# Side chains at the interface of a DUF3237 minibinder

The target is a DUF3237 domain-containing protein.

Target sequence: MPTIGLDCELILDGTGYFLKPGSYQMQQPRLRRATPRADGGLAYVDLGPGKRTWQLVILCFNELTRYDGTPTGLTGQQYRDTLRASYLASTGSTVLYSDPIGATAVTVHIDNYRETVLDLHTQQLALATGGPLALSYEVTIELLEG

Starting minibinder: GKRLTNYVNWFSRQYLRQIKLLLKHADQFESEEAVVETVADIIDDFIKDLEDIKEEYKKAPDYYN

The predicted pose of the binder on its target:
């Protein structure tokens, strides 16, 4: 079981991940209904806070370390593959999400999966010369409170 | 900080690995100029990420210590 503050920064679908610094964004809109008034203006009814959405950039790097200095034991490829598998397998459903800012775990939908391969060009060169393939990714996901 | 040191190490290792591999295989590029421009771009990205780490540390040093 991953533990925020020891071996990860967030937990998504049972796996611990690390965030790109500064990439945590949460938005919670205020739901309002506008109703036409007899004088031609609008009356706004406050329906309360809406569902939270998050935008996060996950680091899928090789040689990530726990806060005690030991390796997590996962490669960049393994982090990315696990994260993408969670995205694909949660079709029509939700997963549990925790981060250090929220007090409790919440269920979320995983939306808008996008990945950037940081070293594809250099890895293609290494592969052409017989070197190992070890990709690093930054994966952007959006989460919607379910 | 453990978090600060981790982030600096992780990004440094990632960019140094790219530069080392690129320079090791420099002769497979179109020209010496193409290699120089690609290394410069990698270094620019490295600097930007370090600036982002620095700014986040300044905002929340307790989190990163």
């Amino acid at each position: 079981m991953p533990t925020i503050g020891l071996d990860c920064e967030l937990i998504l679908d049972g796996t611990g991940y690390f965030l790109k610094p500064g990439s945590y964004q949460m938005q919670q809109p205020r739901l309002r209904r506008a109703t036409p008034r007899a004088d031609g203006g609008l009356a706004y009814v406050d329906l309360g806070p809406g569902k939270r959405t998050w935008q996060l950039v996950i680091l899928c790097f090789n040689e990530l370390t726990r806060y005690d200095g030991t390796p997590t034991g996962l490669t960049g490829q393994q982090y990315r593959d696990t994260l993408r598998a969670s995205y694909l397998a949660s079709t029509g459903s939700t997963v549990l999400y925790s981060d250090p800012i929220g007090a409790t775990a919440v269920t979320v939908h995983i939306d808008n999966y996008r990945e950037t391969v940081l070293d594809l060009h250099t890895q293609q060169l290494a592969l052409a010369t017989g070197g190992p393939l070890a990709l690093s990714y930054e994966v952007t996901i959006e989460l919607l409170e379910g | 900080g453990k978090r600060l040191t981790n982030y600096v190490n992780w990004f440094s290792r990632q960019y140094l690995r790219q530069i080392k591999l690129l320079l090791k295989h420099a002769d497979q590029f179109e020209s010496e100029e193409a290699v120089v421009e690609t290394v410069a771009d990698i270094i620019d990205d490295f600097i930007k990420d370090l600036e982002d780490i620095k700014e986040e540390y300044k905002k929340a040093p307790d989190y990163y210590n």

Every structure and outcome here comes from computational prediction, not from laboratory measurement.

## Along the binder's first helix

What does K2R/R3I do at the start of the binder's first helix?

Result: The design ranks far lower, and the starting sequence remains the baseline. Binder Lys2 and Arg3 both rest against target Tyr67, with Arg3 also hydrogen bonding to it. Isoleucine's side chain cannot make that bond, but the variant has no reliably predicted placement, so the cause is uncertain.

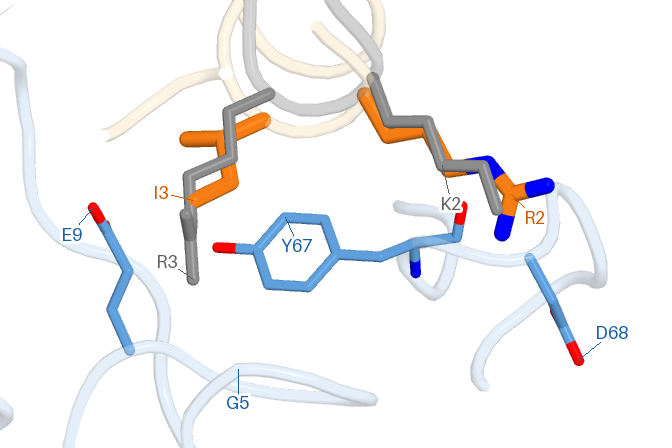
K2R/R3I is laid onto the earlier pose near target Gly5, Glu9, Tyr67 and Asp68, with old side chains gray, new ones orange and target residues blue. Only one of the repeated predictions is pictured each time, with dashes for its possible hydrogen bonds; the discussion ignores those that don't recur across predictions.

How does Q14L fare, midway along the same helix?

Result: The modelled interface improves greatly, and this design becomes the baseline. Binder Gln14 touches target Phe61 and Leu118, whereas leucine keeps only Phe61. Binder Arg13 also settles against target Glu63. A nonpolar side chain probably suits this hydrophobic patch better than an amide, which is costly to remove from water.

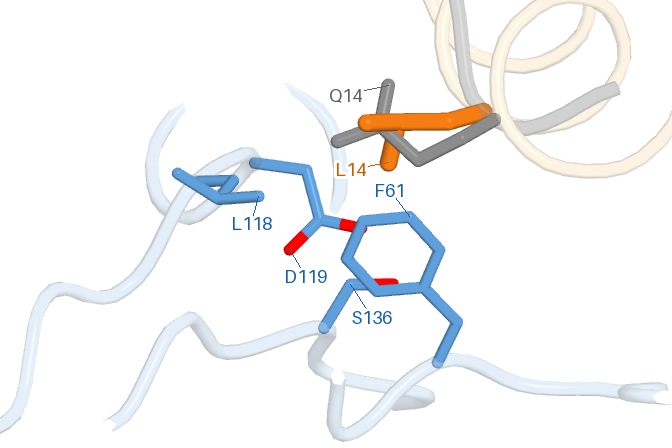
Q14L is shown with target Phe61, Leu118, Asp119 and Ser136.

What happens with F11I/H25R, both in the first helix?

Result: The pair ranks lower and is dropped. Binder Phe11 spans target Leu59 and Phe61, but isoleucine reaches only Phe61. At binder position 25, arginine exchanges histidine's contact with target Thr129 for Leu125. Binder Arg3 and Tyr7 also lose hydrogen bonds. Removing the phenyl ring may loosen the fit, though either replacement could be responsible.

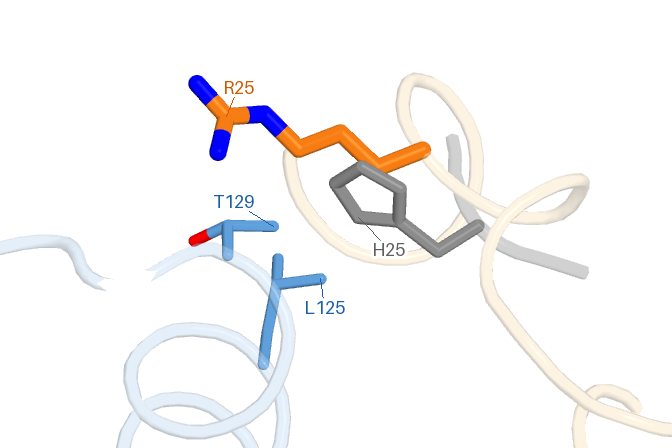
H25R appears beside target Leu125 and Thr129.

## The target loops around Tyr67 and Thr122

Does L22V, late in the first helix, make a difference?

Result: The ranking hardly moves, so the baseline keeps leucine. Binder Leu22 lies against target Thr122, while the shorter valine only grazes Thr122 and Leu125. Close packing here appears dispensable.

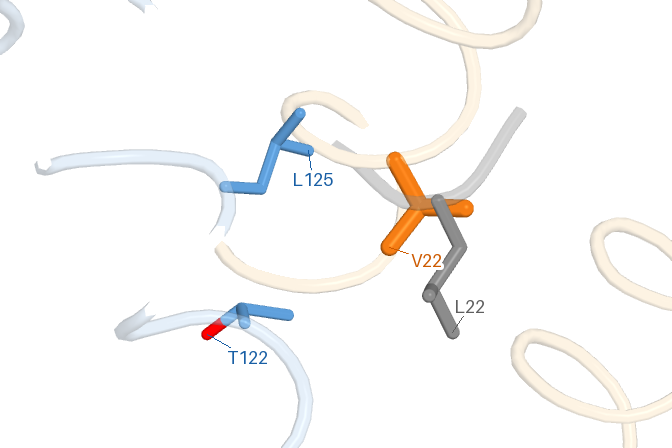
L22V is drawn with target Thr122 and Leu125.

What comes of R3W/Q18N, at two widely spaced sites on this helix?

Result: The design ranks about level with the baseline and is not adopted. Binder Trp3 gives up arginine's hydrogen bond to target Tyr67 but spreads across Gly5, Leu6, Phe18, Arg66 and Tyr67. Shortening binder Gln18 preserves contact with target Asp119 and loses Thr122. The effects may cancel, or both may be small.

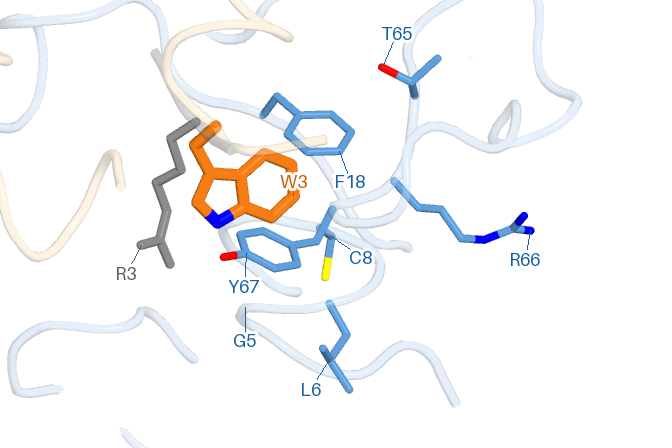
R3W is shown among target Gly5, Leu6, Cys8, Phe18, Thr65, Arg66 and Tyr67.

What if R13D reverses a charge in the middle of the helix?

Result: The ranking is essentially unchanged, and arginine stays. Binder Arg13 forms a salt bridge with target Glu63 and a hydrogen bond to its backbone. Aspartate loses both, although it still touches Glu63. Those polar interactions seem to contribute little overall.

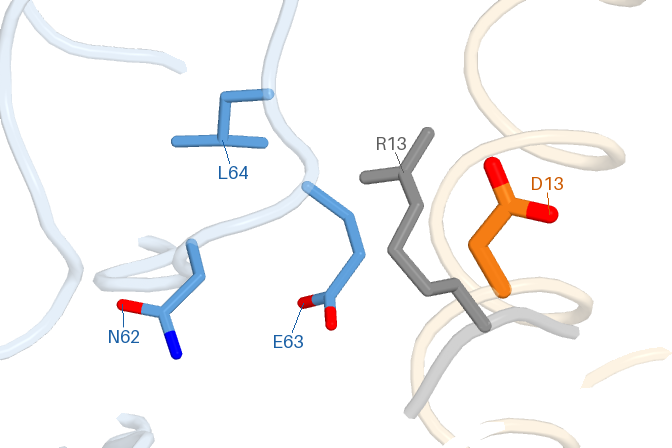
R13D appears with target Asn62, Glu63 and Leu64.

How does L21A/I42V, which shortens a side chain on each helix, compare?

Result: It ranks about the same, leaving the baseline in place. Binder Leu21 sits against target Thr122 and Ala126, whereas alanine merely brushes Thr122 and Leu125. Binder Ile42 hardly reaches target Thr122, and valine has no consistent partner. Both positions look peripheral.

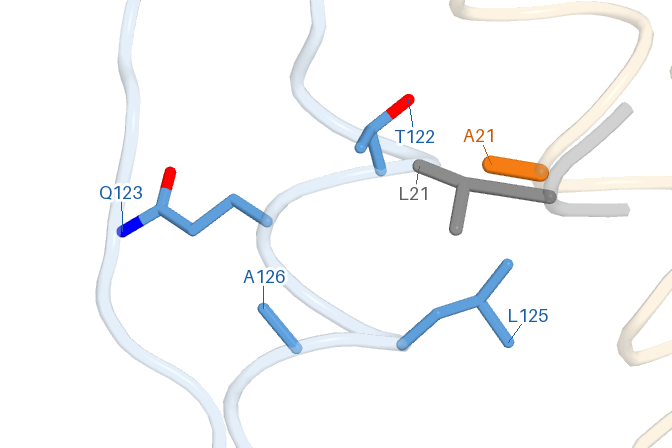
L21A is drawn near target Thr122, Gln123, Leu125 and Ala126.

And L21R/F29L, in the first helix and the loop that follows it?

Result: Neither a clear gain nor a clear loss follows, and the pair is set aside. Binder Arg21 retains leucine's contacts with target Thr122 and Ala126 and adds Gln123, its long aliphatic stem plausibly standing in for leucine. Binder Leu29 meets target Leu125 as phenylalanine does, suggesting that a ring is optional there.

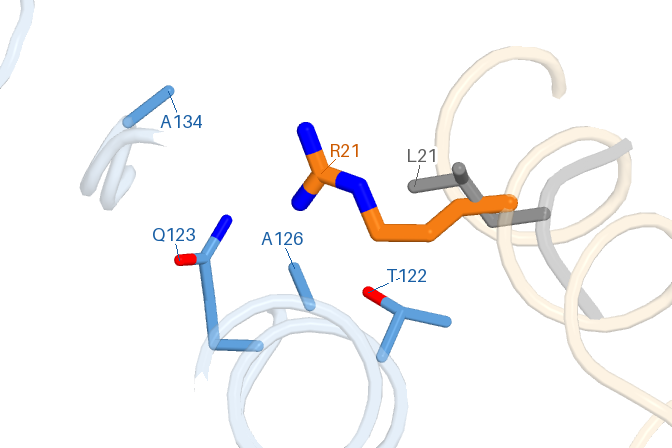
L21R is shown with target Thr122, Gln123, Ala126 and Ala134.

## Around target Asp119 and Phe61

What is the effect of Q18M/H25S in the later half of the first helix?

Result: The modelled interface deteriorates, so the baseline stands. Binder Met18 keeps glutamine's contact with target Asp119 but loses Thr122, and binder Ser25 touches target Leu125 in place of Thr129. Asn18 also loses that Thr122 contact in a design that holds its rank, so methionine's lack of an amide or the removal of histidine may matter more.

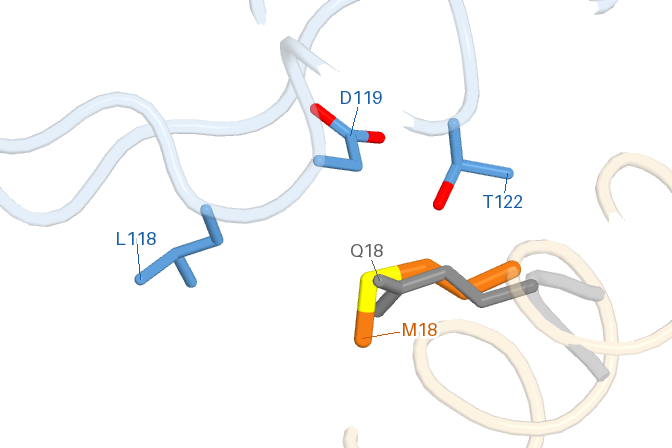
Q18M appears beside target Leu118, Asp119 and Thr122.

Where does F11K, which puts a charge on the helix's contact face, rank?

Result: Far lower, and it is discarded. Binder Lys11 still touches target Phe61 and gains a salt bridge to Glu138, but loses phenylalanine's contact with Leu59. As with F11I/H25R, hydrogen bonds disappear from binder Arg3 to target Tyr67, and from binder Tyr7 to target Glu9 and the Leu19 backbone. An ion pair apparently cannot substitute for a ring on this hydrophobic surface.

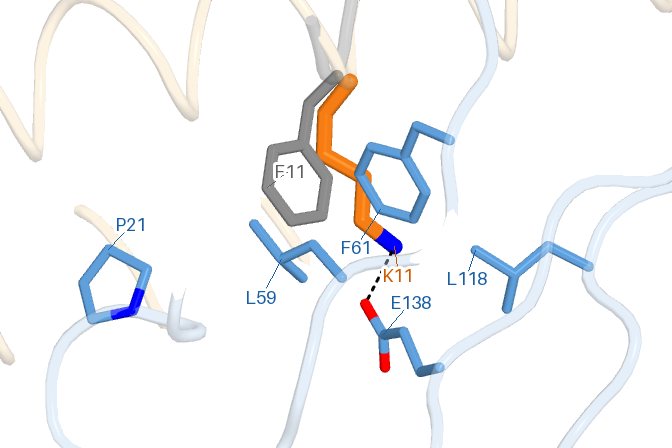
F11K is drawn with target Pro21, Leu59, Phe61, Leu118 and Glu138.

What does Q18Y do, two turns farther along?

Result: The design ranks much lower, and glutamine is retained. Binder Gln18 fits against target Asp119 and Thr122. Tyrosine may be too bulky for that spot, but the predicted arrangement is too uncertain to show its contacts.

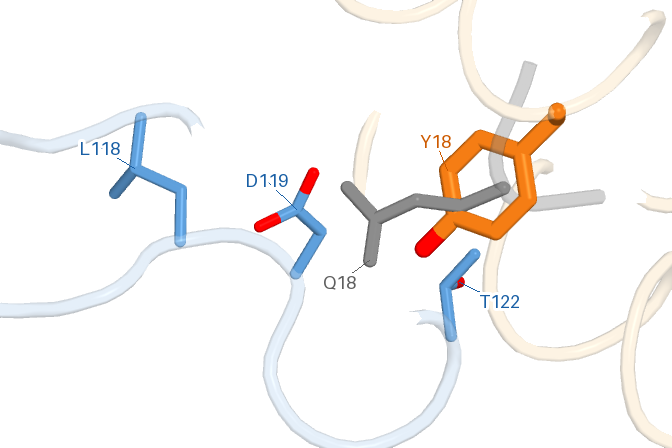
Q18Y is shown near target Leu118, Asp119 and Thr122.

## The target loops around Pro21 and Glu63

How does R17Y/E56D, with a replacement in each helix, turn out?

Result: The modelled interface deteriorates sharply, and neither replacement is kept. Binder Arg17 only skims target Asn62, Gln123 and Ala134, and tyrosine finds no lasting contact. Binder Asp56 lies against target Pro21 and Gly22, just as glutamate does. These modest differences do not explain so large a drop.

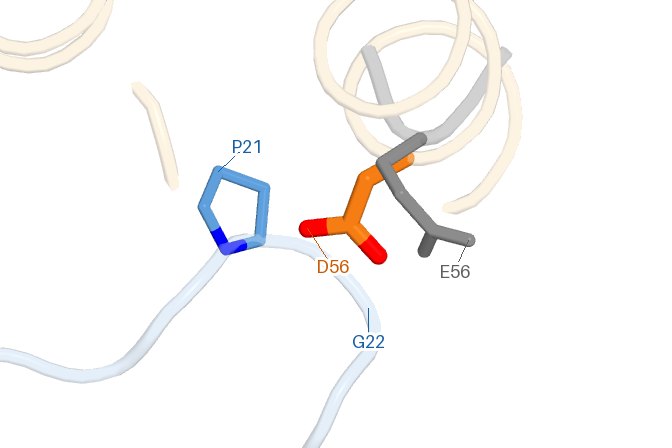
E56D appears with target Pro21 and Gly22.

What about R3I/R17Q, which removes two positive charges from the first helix?

Result: This design ranks lower and is not carried forward. Binder Ile3 stays against target Tyr67 without arginine's hydrogen bond, while binder Gln17 loses arginine's light contacts. Weaker attraction to acidic target residues such as Glu9 and Glu63 is one possible reason, but the two replacements cannot be separated.

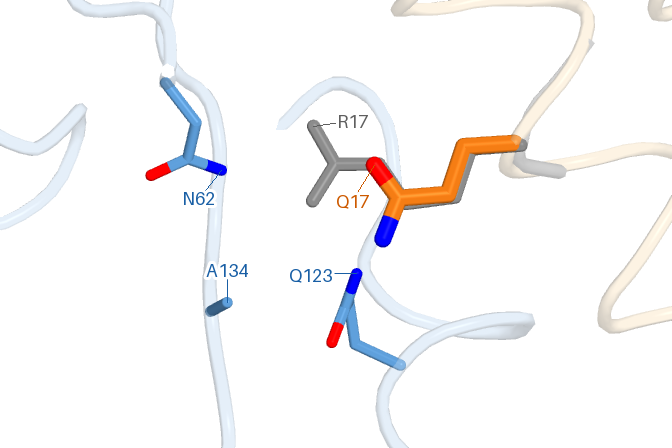
R17Q is drawn with target Asn62, Gln123 and Ala134.

What happens when W10N/F11Y changes two neighbours in the first helix?

Result: The design ranks higher and becomes the baseline. Binder Asn10 loses tryptophan's contact with target Phe18, but still meets Leu64 and hydrogen bonds to Thr65, now to its backbone as well. Binder Tyr11 covers target Pro21 in addition to Leu59 and Phe61. Binder Asn6 gains a bond to the target's Arg66 backbone, while binder Arg3 loses its bond to target Tyr67. An amide may suit the loop's polar groups while a ring preserves hydrophobic packing, though the credit belongs to the pair.

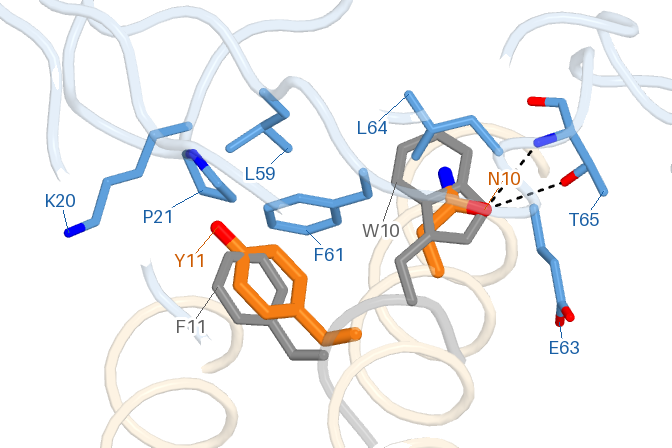
W10N/F11Y is shown with target Lys20, Pro21, Leu59, Phe61, Glu63, Leu64 and Thr65.

How does R13F/E56D, spanning both helices, compare with this baseline?

Result: It ranks far lower and is dropped. Binder Phe13 rests on target Thr65, giving up arginine's packing and backbone hydrogen bond at Glu63. Binder Asp56 trades packing against target Pro21 and Gly22 for a bond to the Gly22 backbone. Both designs containing E56D fall steeply, which casts suspicion on the shorter acid, although it is never tested alone.

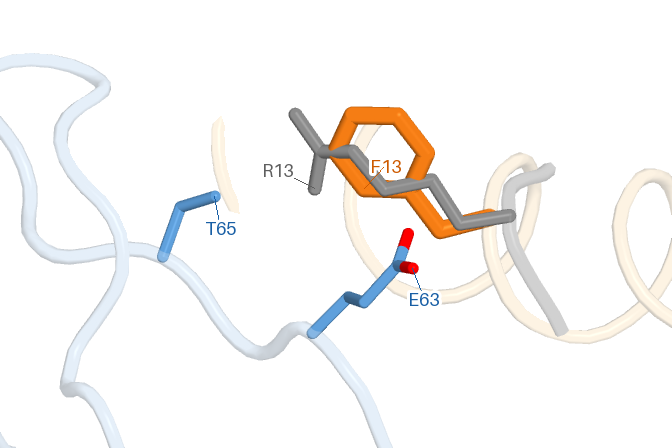
R13F appears beside target Glu63 and Thr65.

## The patch between target Phe61 and Leu118

What does L14F/L22V do to the first helix's fit?

Result: The modelled interface improves, and both replacements are kept. Where binder Leu14 touches only target Phe61, phenylalanine also reaches Leu118, Asp119 and Ser136. Binder position 22 remains in marginal contact. New hydrogen bonds join binder Gln18 to target Thr122 and binder Gln28 to the target's Leu125 backbone. Since L22V alone is neutral on an earlier baseline, the broad ring at position 14 is the likelier source of the gain.

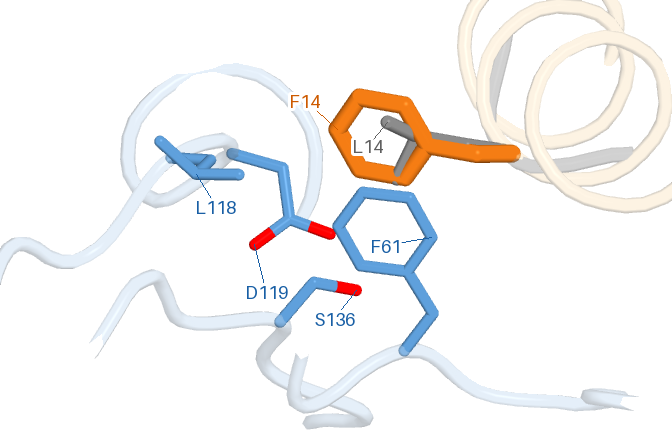
L14F is drawn with target Phe61, Leu118, Asp119 and Ser136.

## The interface as a whole

The best design carries W10N/F11Y/Q14F/L22V relative to the start and ranks far higher than it.

Final sequence: GKRLTNYVNNYSRFYLRQIKLVLKHADQFESEEAVVETVADIIDDFIKDLEDIKEEYKKAPDYYN

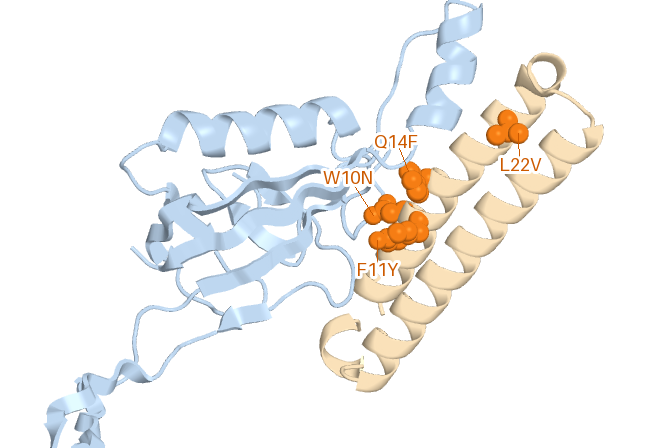
The whole final complex shows the target in pale blue and the binder in pale orange, with side chains that differ from the start as orange spheres.

The predictions favor a helix that presents two aromatic side chains to the surface around target Phe61. Binder position 14 does best when hydrophobic, with phenylalanine apparently ahead of leucine. Position 11 favors phenylalanine or tyrosine, both of which also reach target Leu59.

Polar contacts surround this centre in the best model. Binder Asn6 and Asn10 hydrogen bond to the target loop around Thr65, binder Tyr7 to target Glu9 and the Leu19 backbone, and binder Gln18 to target Thr122, although positions 6 and 7 are never varied. Binder positions 21, 22, 29 and 42 tolerate the replacements tried.

The clearest things to avoid in the binder are lysine at 11 and tyrosine at 18. With less certainty, because the evidence comes from paired replacements, the predictions also favor keeping Arg17, His25 and Glu56 and avoiding isoleucine at 3 or 11.